# Antibody Fv variants against a Paracoccus type III secretion protein

The target is a type III secretion protein from Paracoccus: MMTSAVPADQTDDLHLLMATAILCGQRGVEAHLLPVFDSWALAYPRDALAGIGRGLYLLGQGDAESAFQTIRHAAENSLTRADQARDVLESLAADLPQYAG

The starting Fv, with heavy chain (HC) and light chain (LC) each numbered sequentially: VH: DVQLQESGPSLVKPSQTLSLTCSVTGDSITLGVSSWIRKFPGNRLEYMGYVLFFGLTSYNPSLKSRISITRDTSKNQYYLDLNSVTTEDTATYYCANFVDDYWGQGTLVTVSA VL: DIVLTQSPATLSVTPGNSVSLSCRASQSILLFLHWYQQKSHESPRLLIKAASERVSGIPSRFSGSGSGTDFTLSINSVETEDFGMYFCQQIFASQITFGGGTKLEIK

Backbone model:
Amino acid sequence: MMTSAVPADQTDDLHLLMATAILCGQRGVEAHLLPVFDSWALAYPRDALAGIGRGLYLLGQGDAESAFQTIRHAAENSLTRADQARDVLESLAADLPQYAG
Amino acid sequence: DVQLQESGPSLVKPSQTLSLTCSVTGDSITLGVSSWIRKFPGNRLEYMGYVLFFGLTSYNPSLKSRISITRDTSKNQYYLDLNSVTTEDTATYYCANFVDDYWGQGTLVTVSA
Amino acid sequence: DIVLTQSPATLSVTPGNSVSLSCRASQSILLFLHWYQQKSHESPRLLIKAASERVSGIPSRFSGSGSGTDFTLSINSVETEDFGMYFCQQIFASQITFGGGTKLEIK
């Protein structure tokens, strides 16, 4: 349970938590997903994962405009995983071109 | 490299509005979390509120009728307004950015007639 | 509201000995707990984020553990510069809260 000097084991658990939360959000499961995404954004605000997760959750709730805005912001402003945010945005734009900008 | 500095009055009368400024150098406030925290006499910390980089705000419910946190990105500053203060609002006020663990040095505000 | 209860309120220790500080949450906050140190006349300093991730520049004698509701900050071989206040902070709920603090003092 104790981590190394760089807490890689704890970080892996957090990434698994985020991946699970993203999958639940995409499938429309209501399970307090926003606190998880918001907590990640507070802990790792320059990492795009929270913005990707929140955006996909918003899309699953029917708010495509906010979803694109959130993911675009993450793609433009993150130091890590910005490329993943751009990939998600590009995939969504193919399906919903009216929100691609 | 990043520095935060609180500025504003050190003495405010009851029922007035407490207004503080956090000036940030070395990083853009749009890339982090802009927050205000206060420390009461007796070492109790209270989180007042924050603005995330994409504009989401959250306020402590005990303060939400009286508090406003706003930003001016062109000046790289953000602000605290706390309305209708009482002597119970006497505290040291800190601006802080959680991302890189930067805190201002704190400013003591006394609310007294 | 999520309440964080820190214990003990005061911990007296001889330099060189090891200590553990407790923070308990009133409901699960997963791993979203931070630990801060505040010395007299200084601003708080983040030691540990997300329960166990040591912040760059923090000595390896500091470590954090726990998840859910029970969290621990451990300091191996306390040094004289370690005395001061220690606060836990949860960032899981929209209302961020702090614990009441533990004062670490010389025995």

All structures and binding outcomes here are computed predictions, untested by experiment.

## The loops around target L42 and P45

The first candidate combines HC Y50→L and HC F53→L, replacing rings that rest on target L42 and H73, respectively. Relative to the incumbent, here the starting design, the pair makes the Fv a poorer predicted binder. No reliable pose emerges. Leucine may cover these surfaces less well than a ring, but neither replacement can be blamed individually.

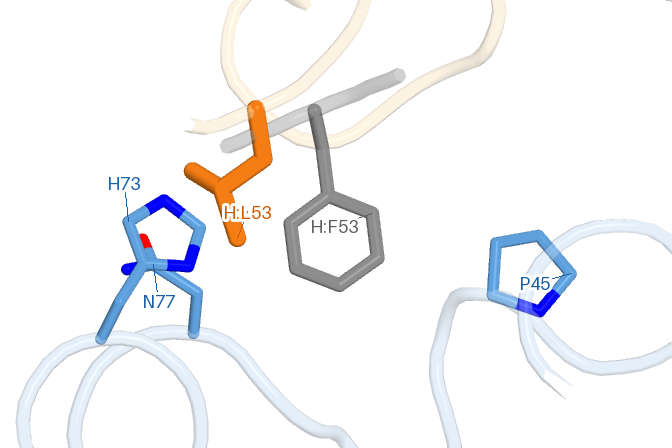
HC F53→L is overlaid on the earlier pose, with the old side chain gray, the new one orange and target P45, H73 and N77 blue. Here and below, any dashes link polar atoms that lie close in one sampled model; only those that persist from model to model count as bonds in the text.

LC I91→V shortens a side chain that touches target L42 and A43 while its backbone hydrogen-bonds to target S39. Taken alone, this candidate is predicted to bind less tightly than the incumbent. Its placement is uncertain, though the missing methyl group plausibly leaves a gap in a close hydrophobic fit.

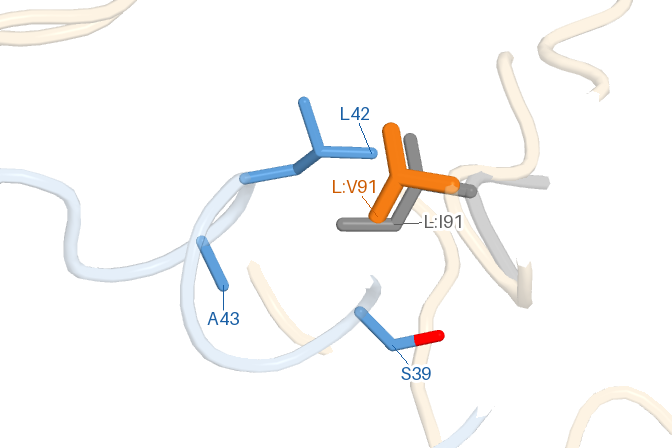
LC I91→V is shown with target S39, L42 and A43.

LC A50→P and LC I91→P alter an alanine that grazes target Q10, L14 and Y44, and the same isoleucine beside target L42. The predicted call is worse. The complex cannot be modelled with confidence; proline restricts the backbone and removes its amide hydrogen, which could distort either loop.

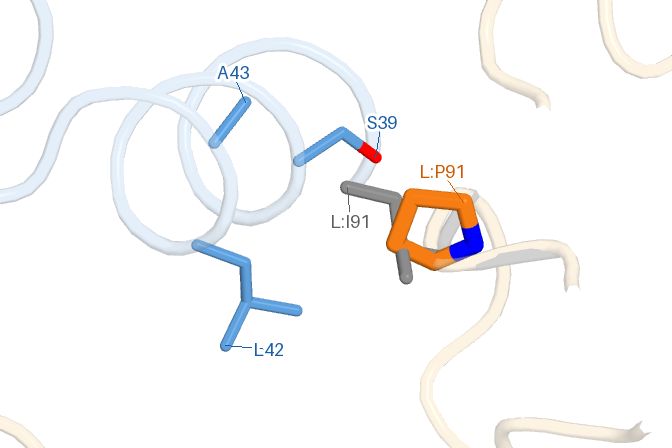
LC I91→P is overlaid on the earlier pose beside target S39, L42 and A43.

HC V99→L enlarges a residue lying against target P45, while LC R54→K changes one with no stable target contact. For this candidate, we expect weaker binding than the incumbent's. Leucine may fit poorly beside target P45, but there is no dependable structure to confirm this. The starting design remains the incumbent.

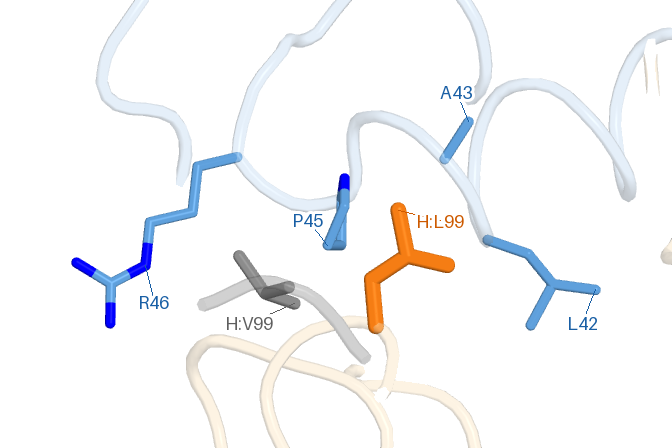
HC V99→L is overlaid on the earlier pose near target L42, A43, P45 and R46.

## The light chain beside target Y44

LC A50→T adds a hydroxyl and a methyl group to the alanine at the edge of target Q10, L14 and Y44. Following this replacement, the target is predicted to be bound better than by the incumbent. Threonine hydrogen-bonds to target Q10 and Y44 and leans on the tyrosine, apparently reaching polar partners that alanine cannot use. It is carried forward.

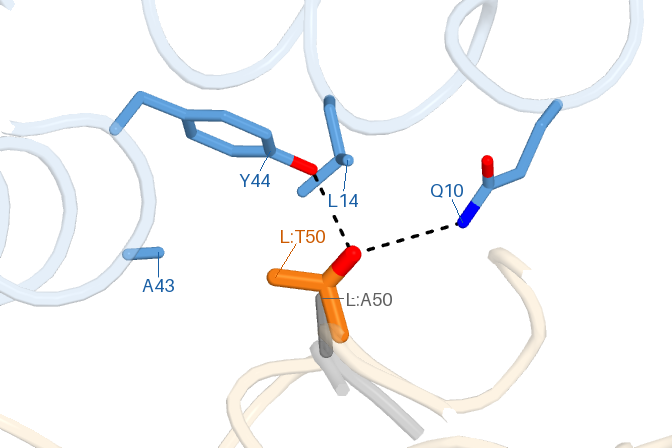
LC A50→T is shown among target Q10, L14, A43 and Y44.

## The surfaces near target H73, P35 and Q10

HC F53→W enlarges the ring on target H73, and LC A93→P replaces a residue that touches target P35 and makes a backbone hydrogen bond to S39. Relative to the incumbent, the pair gives a better predicted binder, and both replacements are kept. Tryptophan reaches target G51 as well as H73, while proline retains P35 but loses the bond. HC L52 gains target D38 and A41, and HC F98 gains target L42. A broader ring and a stiffer loop could each contribute.

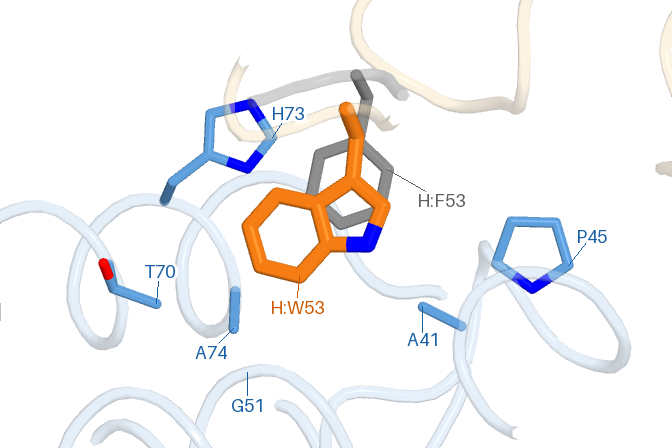
HC F53→W is shown with target A41, P45, G51, T70 and H73.

HC F54→L and LC S52→F change residues that contact target R54 and Q10, respectively. On its own, this pair may well bind as tightly as the incumbent, according to the prediction, and is not kept. Leucine moves to target Q69 and H73, while the new phenylalanine finds no lasting partner. LC F32 gains target W40, but HC L52 loses target D38, A41 and L42, so gains and losses may cancel.

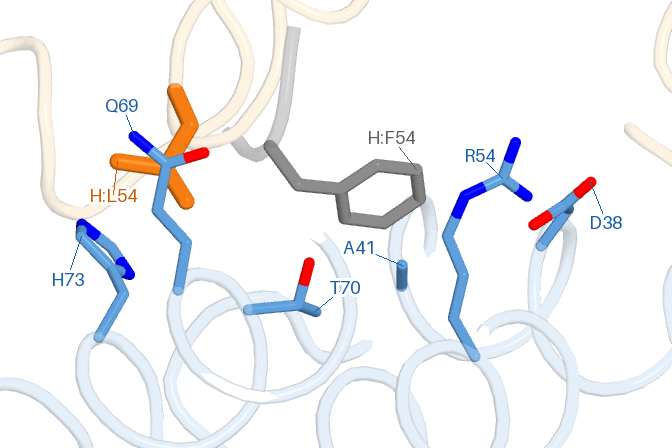
HC F54→L is shown near target R54, Q69, T70 and H73.

The next candidate joins HC F54→S, at target R54, with LC L30→Y at target L17, LC F32→M at target L17 and S39, and LC S52→T at target Q10. The computed call is far worse. Serine has no stable contact, tyrosine keeps target L17, methionine meets L14 and S39, and threonine hydrogen-bonds to Q10. The pose shifts, separating HC V33 from target P45 and HC L52 from target A41 and L42. Losing this central packing probably outweighs the new bond.

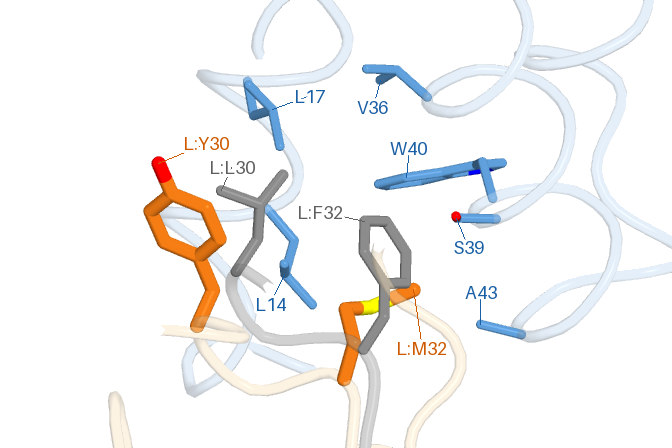
LC F32→M and LC L30→Y are shown with target L14, L17, S39 and W40.

LC P93→K replaces the proline resting on target P35. We expect this candidate to bind more weakly than the incumbent. Lysine only brushes target S39, although LC S52 gains a hydrogen bond to target Q10. A flexible, charged side chain seems a poor substitute for compact nonpolar contact with target P35.

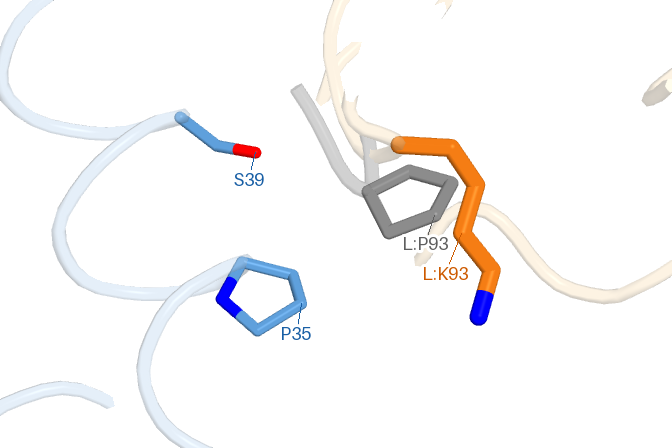
LC P93→K is shown beside target P35 and S39.

HC F54→L and LC S52→F return, at the contacts with target R54 and Q10, alongside HC Y50→H at target L42 and HC S58→G, which has no regular partner. With these replacements, the target is predicted to be bound better than by the incumbent, and all four are carried forward.

Histidine keeps target L42, leucine meets Q69, T70 and H73, phenylalanine covers Q10 and T11, and glycine stays out of contact. HC W53, HC L56 and LC F32 gain target A41, R54 and W40, respectively. HC D27 loses its salt bridge to target R46, and HC L52 loses target D38 and L42. Since the returning pair is neutral alone, the gain appears to need HC H50, HC G58 or both, perhaps to let the loop settle differently.

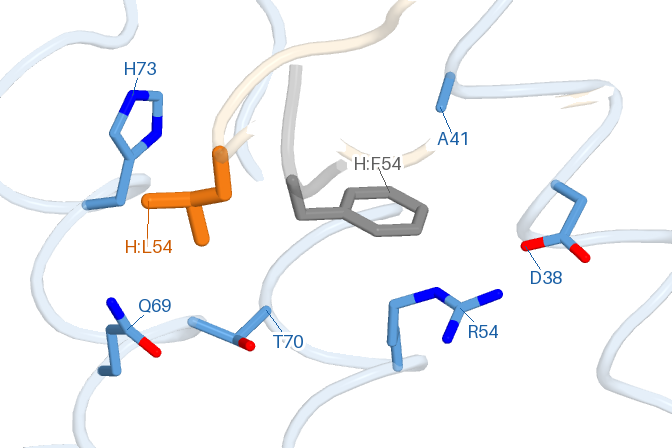
HC F54→L is shown with target A41, R54, Q69, T70 and H73.

LC F52→L removes the ring lying on target Q10 and T11. Relative to the incumbent, it gives an equivalent predicted binder and is not adopted. Leucine makes no persistent contact; HC W53 and HC V99 gain target P45, while LC I91 loses packing against target S39. The ring's contacts appear dispensable.

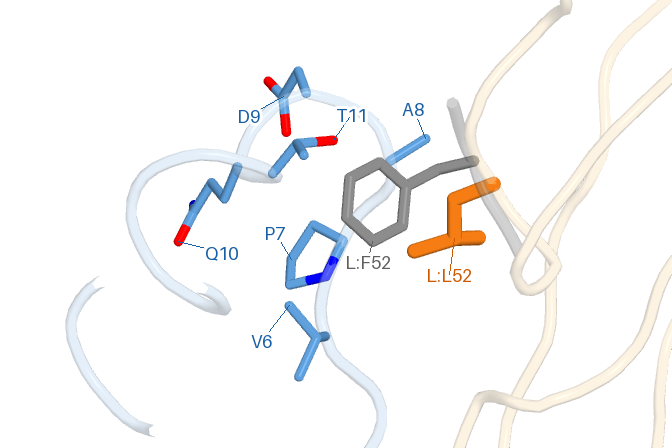
LC F52→L is shown along target V6 to T11.

HC L52→M changes a contact with target A41, and HC W53→F shrinks a ring spanning target A41, G51, R54, T70 and H73. Taken together, these are predicted to bind the target less tightly than the incumbent does. Methionine touches target L42 and LC F52 gains target V6, but HC F53 holds only target H73. Reduced ring coverage is a likely cause, though the methionine's effect is not separated.

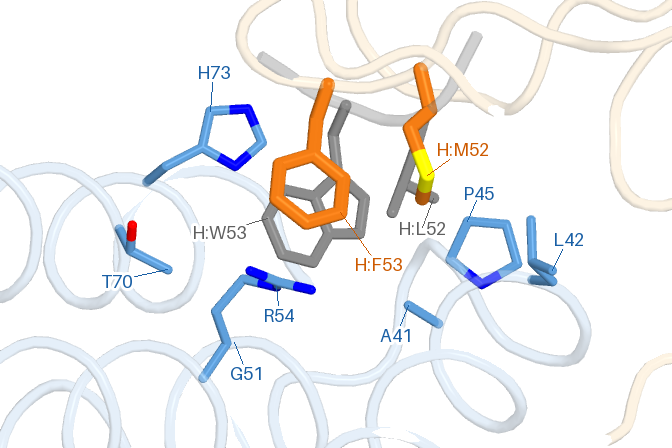
HC W53→F and HC L52→M are shown with target A41, L42, G51, R54, T70 and H73.

LC F52→Y adds a hydroxyl to the ring at target Q10 and T11. The predicted call is no difference, so phenylalanine stays. Tyrosine lies instead against target S4, A5 and V6, suggesting that the target's N-terminal stretch offers alternative contacts of similar value.

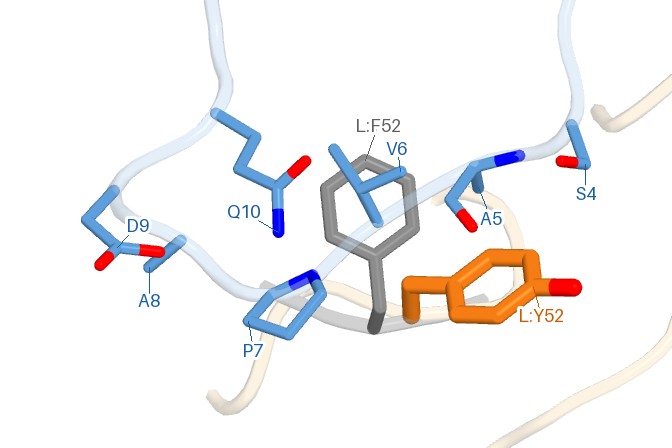
LC F52→Y is shown along target S4 to Q10.

## The target segment from P35 to R46

One candidate combines HC G32→L, at the fringe of target P45; HC L54→F, at target Q69, T70 and H73; LC E53→Q, at a hydrogen bond to target Y44; and LC F92→I, at target P35, V36 and S39. We expect its binding to be far weaker than the incumbent's. No trustworthy pose is available to explain why. Crowding at the former glycine, a weaker hydrogen bond and lost aromatic packing are all possible.

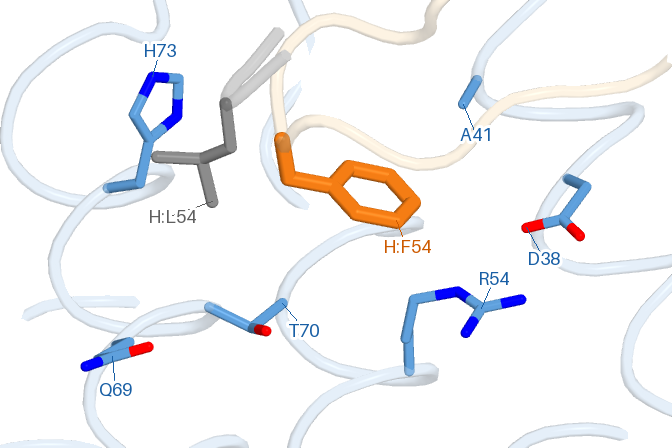
HC L54→F is shown near target R54, Q69, T70 and H73.

HC F98→G removes a ring that now lacks a stable target contact, and HC V99→P replaces a residue that only skims target R46. Following this pair, the target is predicted to be bound better than by the incumbent, and both are kept. Glycine makes no lasting contact, but proline sits against target P45 and R46. HC D27 regains its salt bridge to target R46, and HC W53 reaches target P45. A flexible residue next to a rigid one may reshape the loop to fit.

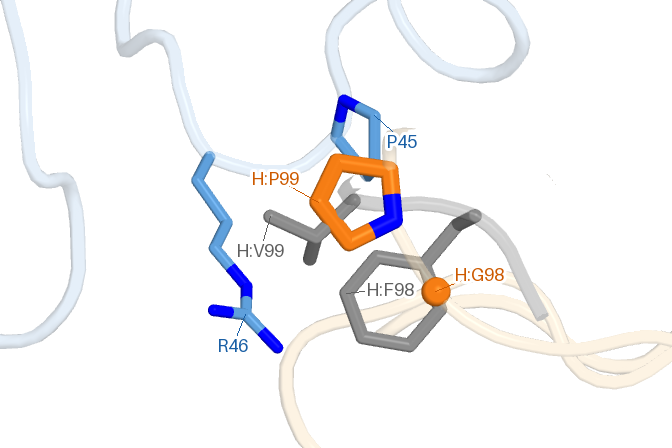
HC V99→P and HC F98→G are shown beside target P45 and R46.

HC V33→Y enlarges a residue on target L42 and P45, while LC I91→R puts a charge where isoleucine meets target S39, L42 and A43. Relative to the incumbent, the result is a poorer predicted binder. Tyrosine retains only target L42. Arginine keeps the backbone bond to target S39 and bonds to the backbone of L42, but the isoleucine's packing disappears, and LC F92 loses target S39. The added polar bond seems not to repay the lost close fit.

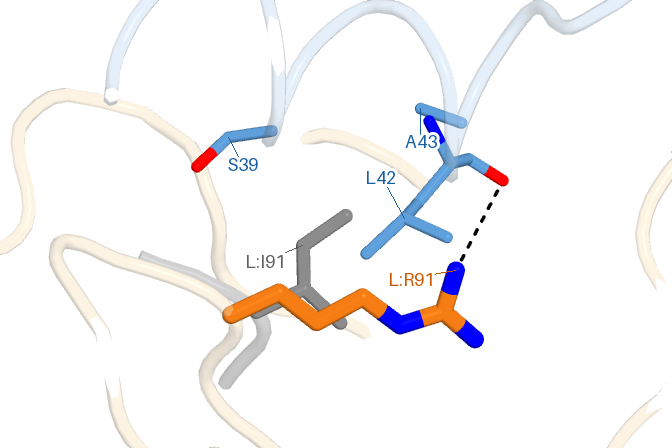
LC I91→R is shown with target S39, L42 and A43.

HC L52→M and HC L56→F alter contacts with target A41 and R54. They come with LC F32→Y, at target S39 and W40, and LC F92→I, at target P35, V36 and S39. Taken as a whole, this candidate is predicted to bind far less tightly than the incumbent. HC F56 keeps target R54, but the other new side chains make only glancing contact, and HC W53 loses target P45. Packing appears to loosen across both chains, with no single cause isolated.

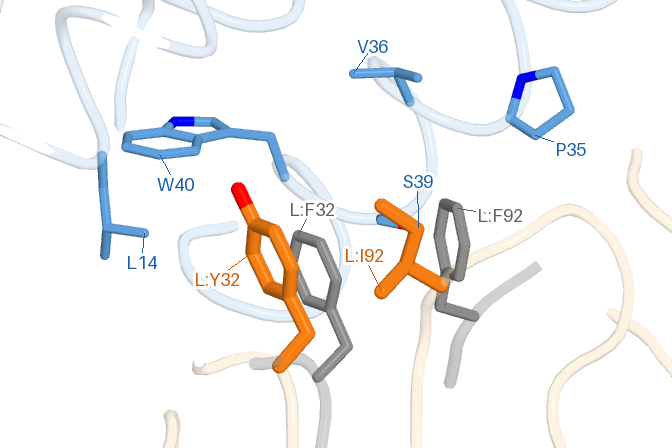
LC F32→Y and LC F92→I are shown with target L14, P35, V36, S39 and W40.

HC V33→H replaces the valine on target L42 and P45, and LC L30→F replaces a leucine that scarcely reaches target V36. The computed call is far worse. Histidine keeps target L42 but not P45, and HC W53 loses target R54. LC F30 meets target L17, while LC T50 and LC F52 gain target L14. These outer contacts apparently cannot offset a poorer fit at the center.

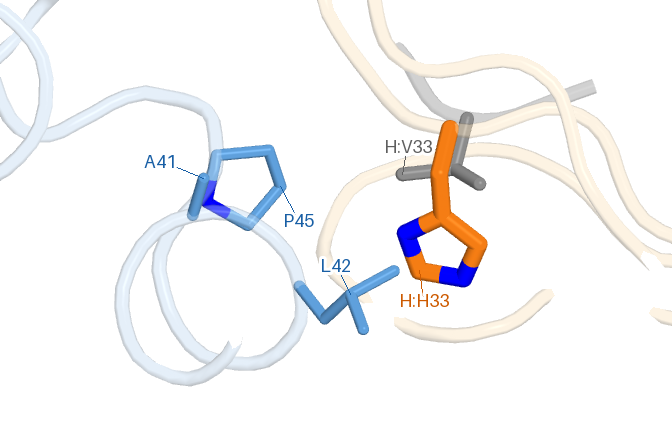
HC V33→H is shown beside target A41, L42 and P45.

## The whole interface

The best design overall carries HC Y50→H, F53→W, F54→L, S58→G, F98→G and V99→P, with LC A50→T, S52→F and A93→P. It is predicted to bind far better than the starting design, and its interface is modelled with confidence.

Its sequence is: VH: DVQLQESGPSLVKPSQTLSLTCSVTGDSITLGVSSWIRKFPGNRLEYMGHVLWLGLTGYNPSLKSRISITRDTSKNQYYLDLNSVTTEDTATYYCANGPDDYWGQGTLVTVSA VL: DIVLTQSPATLSVTPGNSVSLSCRASQSILLFLHWYQQKSHESPRLLIKTAFERVSGIPSRFSGSGSGTDFTLSINSVETEDFGMYFCQQIFPSQITFGGGTKLEIK

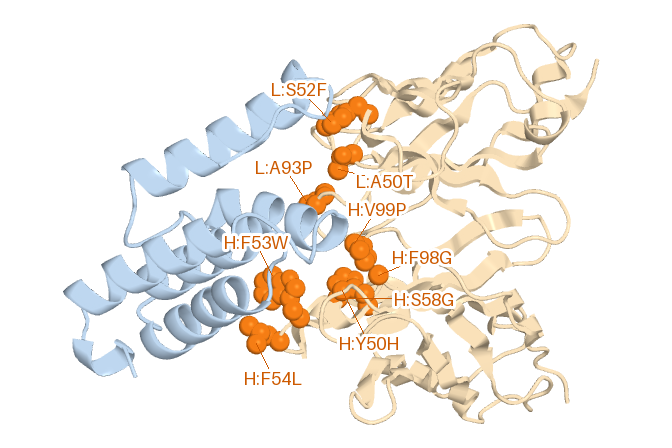
The final complex shows the target in pale blue, the binder in pale orange and side chains that differ from the start as orange spheres.

The predictions favor compact nonpolar side chains over target L42, A43 and P45, supplied by HC V33, HC P99 and LC I91. Toward target H73 they favor the broad ring of HC W53 beside HC L54, and along target P35 to W40 the rings of LC F32 and LC F92, with LC P93 adjacent. Polar groups suit specific partners: LC T50 and LC E53 hydrogen-bond to target Y44, LC K49 to the backbone of target A43, and HC D27 pairs with target R46. HC H50 and the glycines at HC 58 and 98 may help through loop shape, whereas LC 52 accepts phenylalanine, leucine or tyrosine about equally.

Single replacements argue against shortening LC I91 to valine or placing lysine at LC 93. With less certainty, because the evidence comes from combined replacements, the predictions also disfavor larger polar rings at HC 33, smaller side chains at HC 53, proline or arginine at LC 91, and replacing LC F32 or LC F92. Overall, they favor preserving the central packing over adding contacts at the rim.